# A nanobody against an IS110 family transposase

The target is an IS110 family transposase from Rhodococcus (possibly one domain of it), and the binder is a nanobody, with residues numbered sequentially along each chain.

Target: MVENVWVGIDIGRHAHHAAAVDDSGAVLWSRRIRNDQAEIERLLERVADVESVVWAIDMTAPESSLLRGVLHSHHQQVRYVPGRAVHSMTGAFAGEGKTDARDAVVIAQTARLRSDLARVSIPDDVAIALEGL

Starting nanobody: QVQLQESGGGLVQPGGSLRLSCAASGSTSFIGPMGWYRQVPGKERELVATIRSSGSTEFADSARGRFTISRGNAKNTVYLQMNNLKPEDTAVYYCWSRPAGNRNVGTWGQGTQVTVSS

A model of the two together, with the target as the first chain:
Amino acid sequence: MVENVWVGIDIGRHAHHAAAVDDSGAVLWSRRIRNDQAEIERLLERVADVESVVWAIDMTAPESSLLRGVLHSHHQQVRYVPGRAVHSMTGAFAGEGKTDARDAVVIAQTARLRSDLARVSIPDDVAIALEGL
Amino acid sequence: QVQLQESGGGLVQPGGSLRLSCAASGSTSFIGPMGWYRQVPGKERELVATIRSSGSTEFADSARGRFTISRGNAKNTVYLQMNNLKPEDTAVYYCWSRPAGNRNVGTWGQGTQVTVSS
């Protein structure tokens, strides 16, 4: 059983890219998902048996509201990774090409290596809507 | 959010069998491991068996070989089949679950009494 996993999510309007890393920084998986509840719940299934997961997102704008709400309703820990932190870490993990997949890995690695990232709370209006699901 | 309800407990003779059931309900899909603990009055709860979302299982030494655990994920139910029961198995059996990826947020059922009397 994997004890700790960090899932980094590069937020998009219609889809997100998610990548998971373990304690050693090894990439466990990487995938693109549509921005819908069933797809987000399938990500949760991928980490269902992990002891501790921290989710990391690169923005708190409305594009992330469904993701944040579903993760909250499933008692997930979510952190915000500011763009400047992603940019700095991108240089540390420099590789060929720039893709949503690479950005998601950088976001996950940033969350794994940084302990000072802010928690992401659910806005009240999103919480009310999700309580009705 | 998740509520757990145990059933199947009761009185049984040594060497007998019981099948415990635990139904999970709530507003969200049930994702995460489930399992069974038991408690004798005056003692701490102890693990009996767990089943992961992957289907893999873990058993306490006292249960291995006698008990099996299974899961109907589509029905959000976990079962504990207890065979060759002994008086030492007398306890309150609790269903347990936790959400995906967060071991610190667990939910317990109310418990079901199992009594093995000679």

Every structure here, and every verdict on a sequence change, comes from a computer model's judgement of the interface and not from a laboratory measurement.

## The first two loops, facing Glu45 and Asp49

What happens when the starting design, the first parent, takes phenylalanine in place of Ser29, leucine in place of Phe30 and arginine in place of Ser53?

The variant ranks lower, so the parent stays. Binder residues 29 and 30 lie in the first loop, and both remain nearly idle. In the second loop, Ser53 gives a backbone hydrogen bond to target Asp49; Arg53 gives that up for a salt bridge with target Glu45. Binder Arg52 gains a salt bridge with Asp49, but Ser54 loses its backbone bond there. Perhaps the new charge pairs do not repay the two lost backbone bonds.

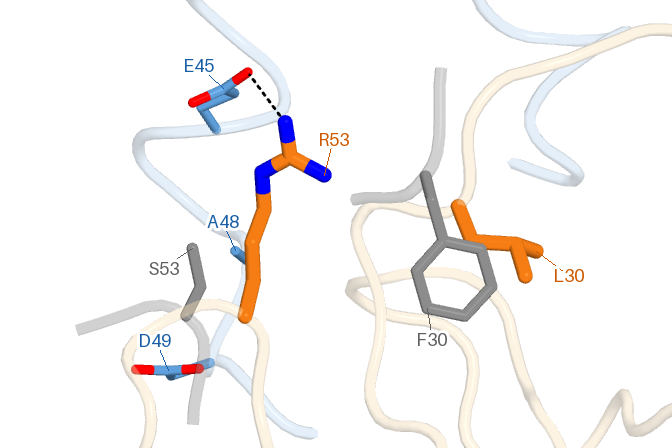
Close-up of arginine in place of Ser53 and leucine in place of Phe30, old side chains gray and new ones orange, with target Glu45, Ala48 and Asp49 in blue. These views use one predicted model apiece and draw its polar contacts as dashes; the discussion ignores those that don't recur across predictions.

What if the same parent takes tyrosine in place of Arg52, lysine in place of Ser53 and valine in place of Gly101?

The predicted effect is strongly negative, and the parent is kept. In the parent, Arg52 packs on target Met1 and Asp49, Ser53 bonds to Asp49 through its backbone, and Gly101, in the third loop, pairs backbone to backbone with target Val53. The model finds no trustworthy placement for the variant, so its contacts cannot be compared. One possible reason is that valine's side chain crowds the close backbone pairing at 101.

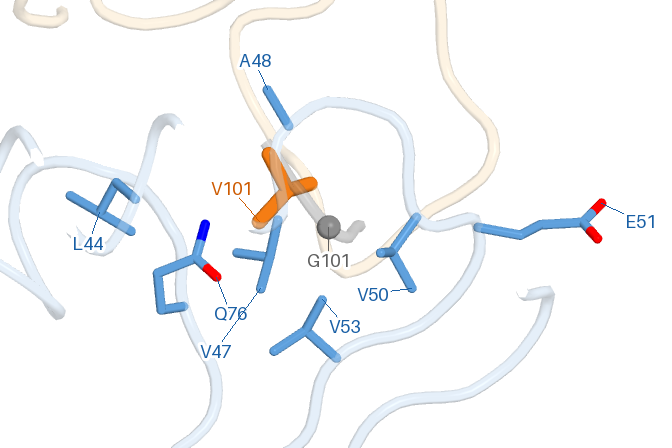
Close-up of valine in place of Gly101, with target Leu44, Val47, Ala48, Val50, Glu51, Val53 and Gln76.

What does the starting design do with leucine in place of Phe30, arginine in place of Pro33 and arginine in place of Ser53?

This variant is expected to be a stronger binder, and all three swaps carry forward into a new parent. The nanobody shifts on the target. Leu30 now packs on target Leu44, Glu45 and Ala48, and its backbone bonds to His74, where Phe30 had no steady contact. Arg33 forms a salt bridge with Glu51, which Pro33 could not. Arg53 pairs with Glu45 while keeping the backbone bond to Asp49. Ile31 loses its packing on Glu41, Leu44 and Glu45. A likely reason for the gain is the added positive charge facing target glutamates.

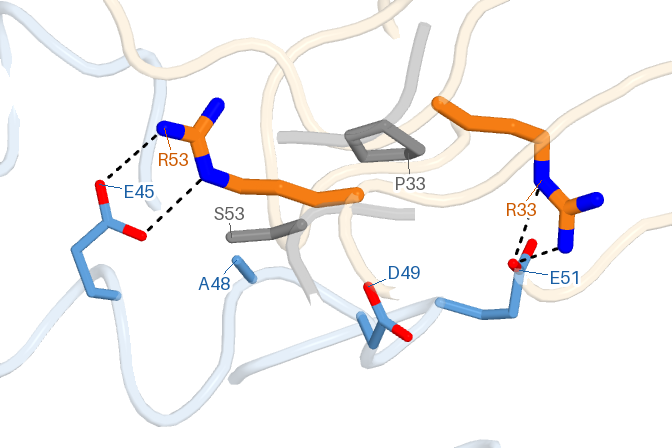
Close-up of arginine in place of Ser53 and arginine in place of Pro33, with target Glu45, Ala48, Asp49 and Glu51.

## Gly101 and its neighbors, along Val50 and Val53

Can the new parent take isoleucine in place of Leu30, leucine in place of Arg98 and alanine in place of Gly101?

It ranks much lower, and the parent is unchanged. Ile30 still packs on target Leu44 and keeps its backbone bond to His74. In the third loop, Arg98 packs on and forms a salt bridge with Glu51, whereas Leu98 has no steady contact. Gly101 pairs through its backbone with Val50 and Val53; Ala101 packs on Val47 and Val53 but moves its backbone pairing to Ala48. Even a small side chain at 101 may disturb a tight fit, though the three swaps are not separated.

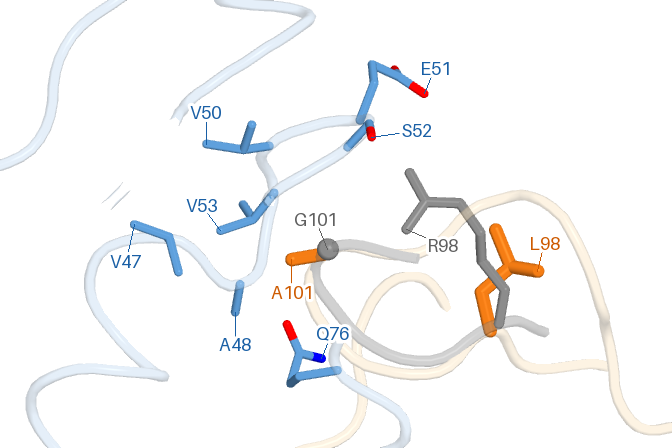
Close-up of alanine in place of Gly101 and leucine in place of Arg98, with target Val47, Ala48, Val50, Glu51, Ser52, Val53 and Gln76.

How does the parent fare with tyrosine in place of Ser29, tryptophan in place of Arg98 and asparagine in place of Gly101?

It is expected to be a much weaker binder, so nothing is carried forward. Before the swaps, Ser29 packs on target His74, Arg98 holds Glu51 by charge, and Gly101 pairs with Val50 and Val53. Afterward, the model cannot place the nanobody reliably. The contacts therefore cannot say which of the three large changes does the harm.

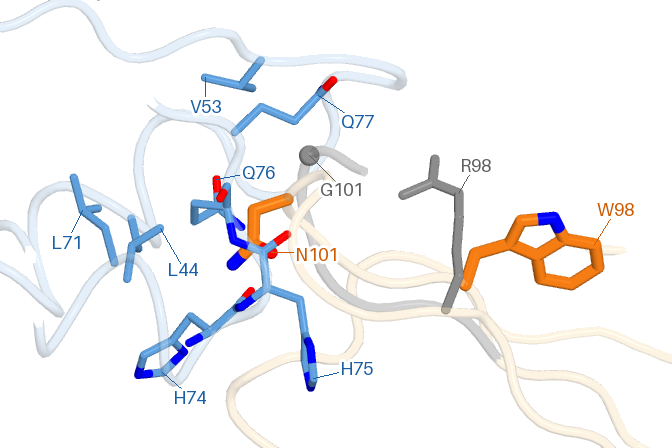
Close-up of asparagine in place of Gly101 and tryptophan in place of Arg98, with the variant laid onto the earlier design's pose, and target Leu44, Val53, Leu71, His74, His75, Gln76 and Gln77.

And with leucine in place of Arg52, phenylalanine in place of Arg53 and asparagine in place of Gly101?

The variant ranks far below the parent, which stays. Arg52 packs on target Met1, Asp49 and Glu51, with a salt bridge to Glu51 and a side-chain bond to the backbone of Asp49; Leu52 only packs on Asp49. Phe53 packs on Glu45 and Ala48 and keeps the backbone bond to Asp49, but has no charge for Glu45. Asn101 gains contacts with Val47, Val53 and Gln76, yet loses the pairing with Val50. Its extra bulk may cost more than those contacts return.

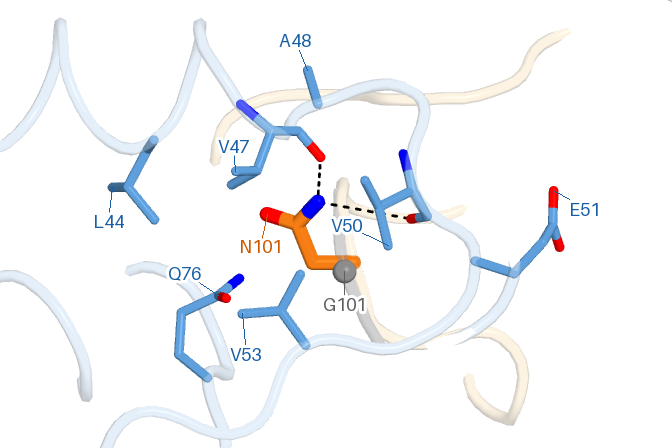
Close-up of asparagine in place of Gly101, with target Leu44, Val47, Ala48, Val50, Glu51, Val53 and Gln76.

What follows from glycine in place of Ser29, isoleucine in place of Pro99 and asparagine in place of Gly101?

The predicted effect is again strongly negative, and the parent holds. Gly29 has little left to touch target His74 with. Ile99, in the third loop, packs on His75 just as Pro99 does. Asn101 packs on Val47 and Val53 and keeps its backbone pairing with Val53, but not with Val50, while Arg98 stops packing on Glu51. These modest losses do not fully explain so large a drop.

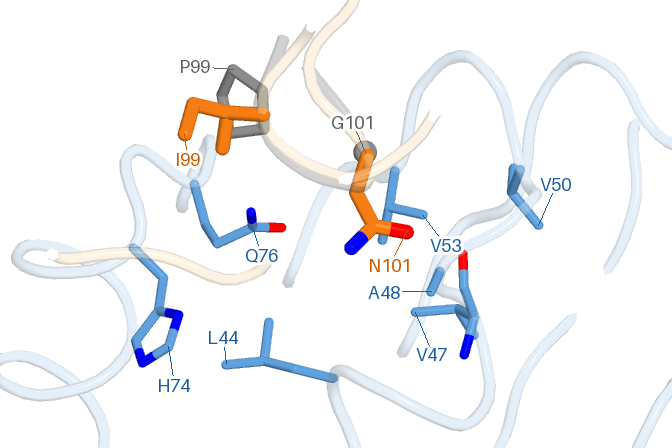
Close-up of asparagine in place of Gly101 and isoleucine in place of Pro99, with target Leu44, Val47, Ala48, Val50, Val53, His74 and Gln76.

## The histidine edge and the Asp49 loop

Does the first loop accept asparagine in place of Thr28, aspartate in place of Ser29 and aspartate in place of Gly32?

The variant ranks much lower, and the parent remains. Only Ser29 has a firm contact beforehand, packing on target His74; Thr28 grazes Ser73 and His74, and Gly32 grazes Ala48. No dependable placement emerges after the swaps. Two added negative charges probably suit this area poorly, since target Glu41 and Glu45 are negative too.

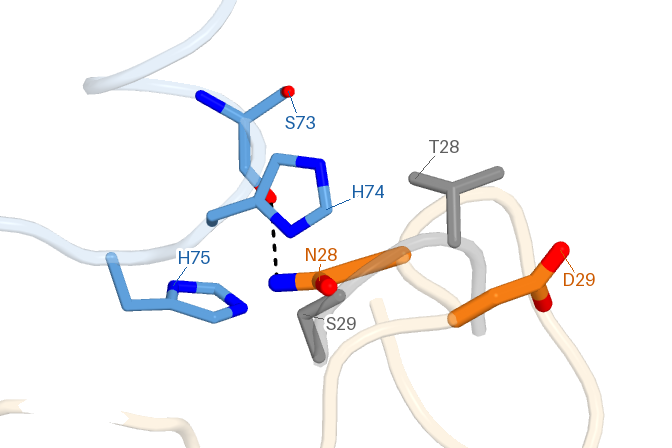
Close-up of aspartate in place of Ser29 and asparagine in place of Thr28, with target Ser73, His74 and His75.

What becomes of the third loop with valine in place of Ala100, threonine in place of Gly101 and threonine in place of Asn102?

A much weaker binder is expected, so the parent is retained. Ala100 packs on target Ala48 and bonds through its backbone to Gln76. Gly101 pairs with Val50 and Val53. Asn102 uses its side chain to bond to the backbone of His75 and also packs on Gln77. With all three replaced, the modelled complex is too uncertain to read. Added bulk at 100 and 101 is a plausible cause, but the loss of Asn102 could matter as much.

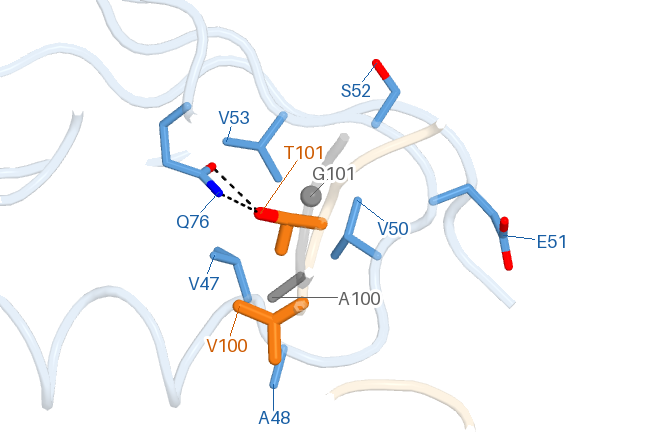
Close-up of threonine in place of Gly101 and valine in place of Ala100, with target Val47, Ala48, Val50, Glu51, Ser52, Val53 and Gln76.

How does the parent respond to tryptophan in place of Arg52, aspartate in place of Arg53, tyrosine in place of Ser54 and methionine in place of Gly101?

It ranks far lower, and none of the swaps is kept. Three of them fall in the second loop, where Arg52 and Arg53 pair with target Glu51 and Glu45, and Ser54 bonds to Asp49 through both backbone and side chain. The variant has no reliable placement. Aspartate at 53 would set a negative charge near Glu45, which may contribute.

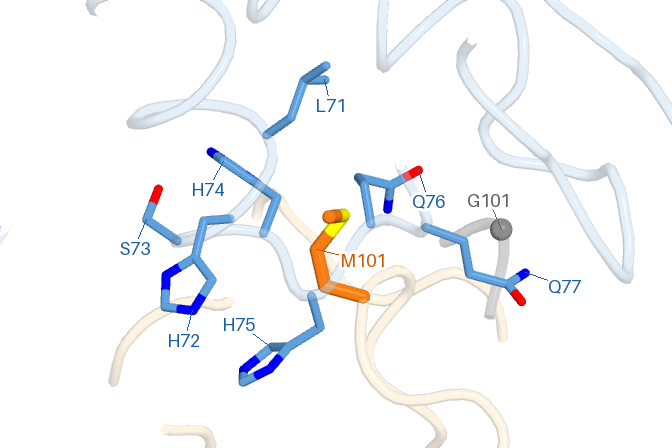
Close-up of methionine in place of Gly101, with the variant laid onto the earlier design's pose, and target Leu71, His72, Ser73, His74, His75, Gln76 and Gln77.

What do phenylalanine in place of Ser29, alanine in place of Ser56, tyrosine in place of Asn104 and glutamine in place of Gly106 do together?

The predicted effect is positive, and all four join the earlier swaps in a new parent. Phe29 packs on both target His74 and His75, where Ser29 reached only His74. Tyr104, in the third loop, packs on Gln77, which Asn104 merely grazed. Residue 56 stays marginal and residue 106 has no steady contact in either form. Arg53 loses its salt bridge with Glu45, and Arg98 its packing on Glu51. The broader aromatic surface likely helps, though the four swaps are not tested apart.

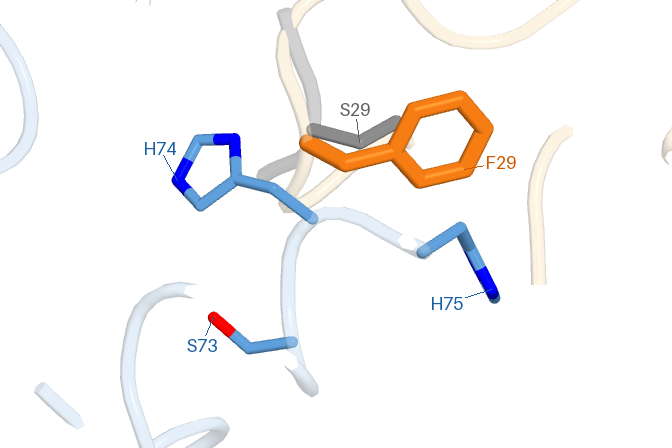
Close-up of phenylalanine in place of Ser29, with target Ser73, His74 and His75.

## The third loop, from Glu51 to Gln77

What if this parent takes arginine in place of Phe29, methionine in place of Arg98 and threonine in place of Arg103?

It ranks much lower, leaving the parent in place. Phe29 packs on target His74 and His75, Arg98 forms a salt bridge with Glu51, and Arg103 bonds to Asn4 and pairs by backbone with Glu51. None of this can be followed into the variant, whose placement is unreliable. Arginine at 29 may be unwelcome because histidines can themselves carry positive charge.

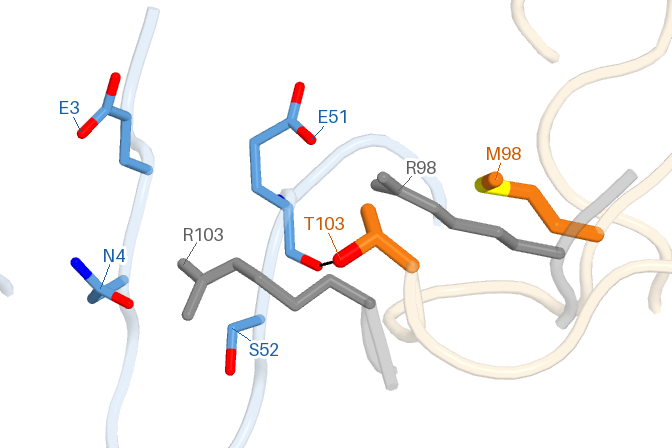
Close-up of threonine in place of Arg103 and methionine in place of Arg98, with target Glu3, Asn4, Glu51 and Ser52.

Is there room for valine in place of Ala100, phenylalanine in place of Gly101 and valine in place of Tyr104?

The variant is expected to be a far weaker binder, and the parent stands. Ala100 sits against target Ala48 with a backbone bond to Gln76, Gly101 pairs with Val53, and Tyr104 packs on Gln77. The model offers no firm placement once they change. Phenylalanine is very large for a position that works through its backbone, so crowding is a reasonable suspicion.

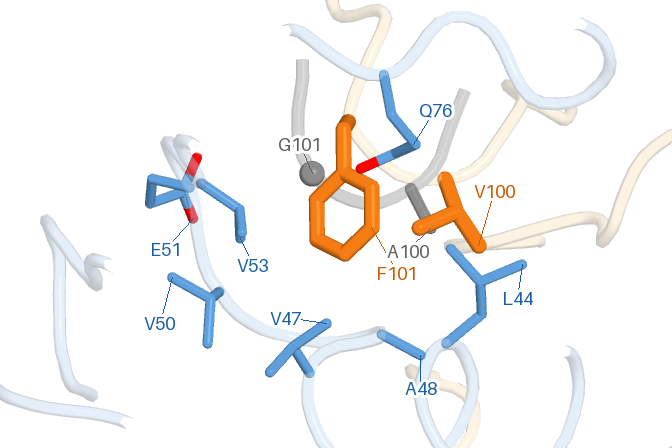
Close-up of phenylalanine in place of Gly101 and valine in place of Ala100, with target Leu44, Val47, Ala48, Val50, Glu51, Val53 and Gln76.

What is the effect of valine in place of Ser54, methionine in place of Arg98 and glutamine in place of Gly101?

Strongly negative, by prediction, so the parent is kept. Ser54 bonds to target Asp49 by backbone and side chain, Arg98 pairs with Glu51, and Gly101 pairs with Val53. The variant cannot be placed with any assurance. Valine has no polar group in its side chain to offer Asp49, which may be part of the trouble.

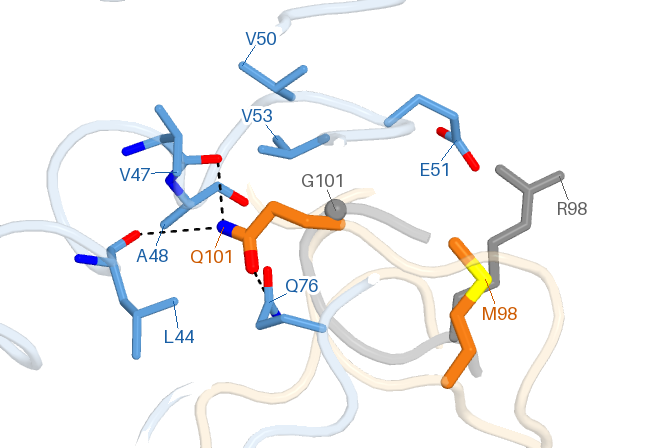
Close-up of glutamine in place of Gly101 and methionine in place of Arg98, with target Leu44, Val47, Ala48, Val50, Glu51, Val53 and Gln76.

How does the parent manage with valine in place of Phe29, leucine in place of Arg52, alanine in place of Ser54 and glycine in place of Asn102?

It ranks much lower and is not adopted. Val29 packs on target His75 but no longer on His74. Leu52 keeps only packing on Asp49. Ala54 retains the backbone bond to Asp49 but loses the side-chain one. Gly102 loses both the bond to the backbone of His75 and the packing on Gln77, and Arg103 loses its bond to Asn4. Glycine has no side chain to do asparagine's work, a likely part of the loss.

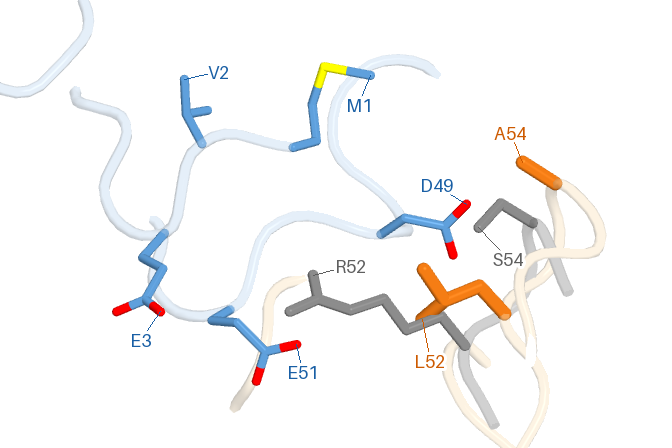
Close-up of leucine in place of Arg52 and alanine in place of Ser54, with target Met1, Val2, Glu3, Asp49 and Glu51.

## The first loop again, beside Leu44 and Glu51

What happens with serine in place of Phe29, proline in place of Arg33 and asparagine in place of Arg53?

A much weaker binder is predicted, and the parent remains. Ser29 packs on target His74 but not His75. Pro33 loses the salt bridge with Glu51. Asn53 keeps the backbone bond to Asp49 and gains packing on Ala48, while Arg52 stops packing on Glu51. Losing Arg33's charge pair, with no new one in its place, may explain part of the fall.

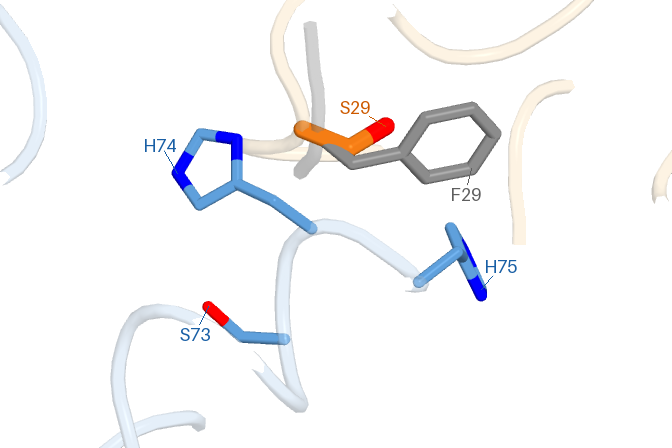
Close-up of serine in place of Phe29, with target Ser73, His74 and His75.

Does the parent tolerate tyrosine in place of Leu30, lysine in place of Arg98 and valine in place of Gly101?

It ranks far lower, and the parent is unchanged. Leu30 packs on target Leu44 and Glu45 and bonds through its backbone to His74; Arg98 pairs with Glu51; Gly101 pairs with Val53. The variant has no trustworthy placement, even though lysine preserves the positive charge at 98. Bulk added at 30 and 101 is the likelier problem, but the two are not separated.

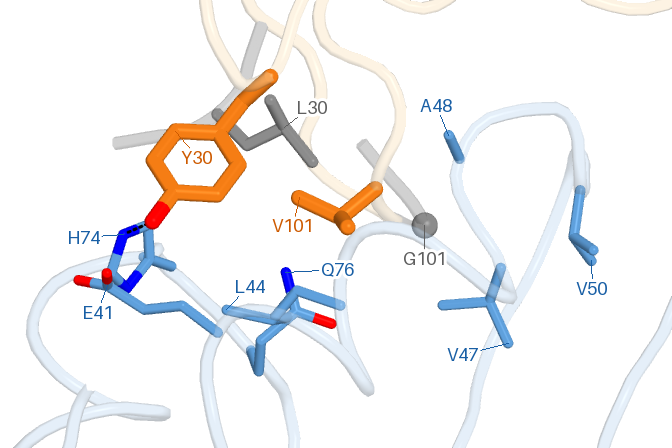
Close-up of valine in place of Gly101 and tyrosine in place of Leu30, with target Glu41, Leu44, Val47, Ala48, Val50, His74 and Gln76.

And how does it take methionine in place of Leu30, serine in place of Arg52 and tyrosine in place of Arg98?

This variant ranks higher, and its three swaps are carried forward. Met30 keeps every contact of Leu30: packing on target Leu44 and Glu45, and the backbone bond to His74. Ser52 and Tyr98 give up most of what the arginines held, including their salt bridges with Glu51. Arg33 also loses its pair with Glu51, but Arg103 gains one, and Arg53 regains its salt bridge with Glu45. Perhaps fewer arginines crowding Glu51 lets the remaining charges settle better.

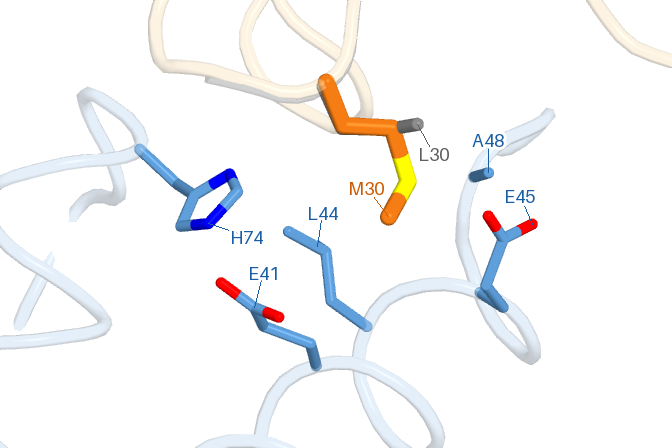
Close-up of methionine in place of Leu30, with target Glu41, Leu44, Glu45, Ala48 and His74.

This last variant is the best design overall, ranking far above the starting nanobody.

Final nanobody: QVQLQESGGGLVQPGGSLRLSCAASGSTFMIGRMGWYRQVPGKERELVATISRSGATEFADSARGRFTISRGNAKNTVYLQMNNLKPEDTAVYYCWSYPAGNRYVQTWGQGTQVTVSS

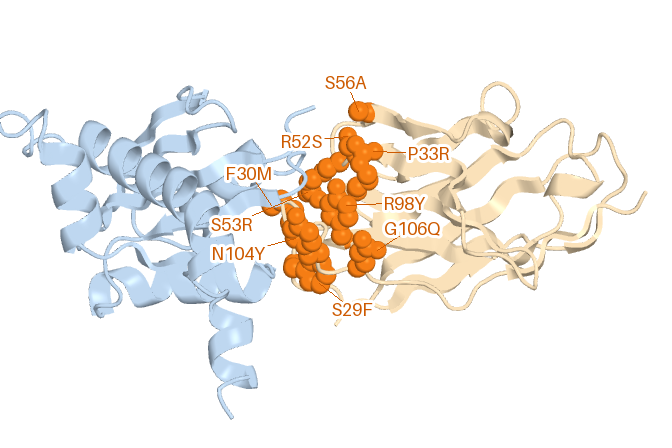
The whole final complex, target pale blue and binder pale orange, with the side chains that differ from the start as orange spheres.

## What this target wants from a binder

The predictions favor a compact third loop. Position 101 should stay glycine, pairing by backbone with target Val53: alanine, valine, asparagine, threonine, methionine, phenylalanine and glutamine all appear only in variants that rank much lower, though never alone. Alanine at 100 and asparagine at 102 look similarly worth keeping, the latter for its side-chain bond to the backbone of His75. Pro99 packs on His75, and tyrosine at 104 offers an aromatic face to Gln77.

In the first loop, position 29 favors phenylalanine against His74 and His75, though it also appears in the first, lower-ranked step. Position 30 suits a flexible, greasy side chain such as leucine or methionine beside Leu44 and Glu45.

The target's acidic residues call for a few well-placed positive charges: arginine at 53 for Glu45 and at 103 for Glu51. Arginine at 33 arrives with a gain, but its salt bridge is absent at the end. Arginines at 52 and 98 seem dispensable, at least when replaced together by serine and tyrosine. Serine at 54 is the safer choice for Asp49.

What to avoid, on this evidence, is bulk at 101, loss of the asparagine at 102, and negative charge in the first two loops. Most swaps were tested in company, so these remain leanings rather than proofs.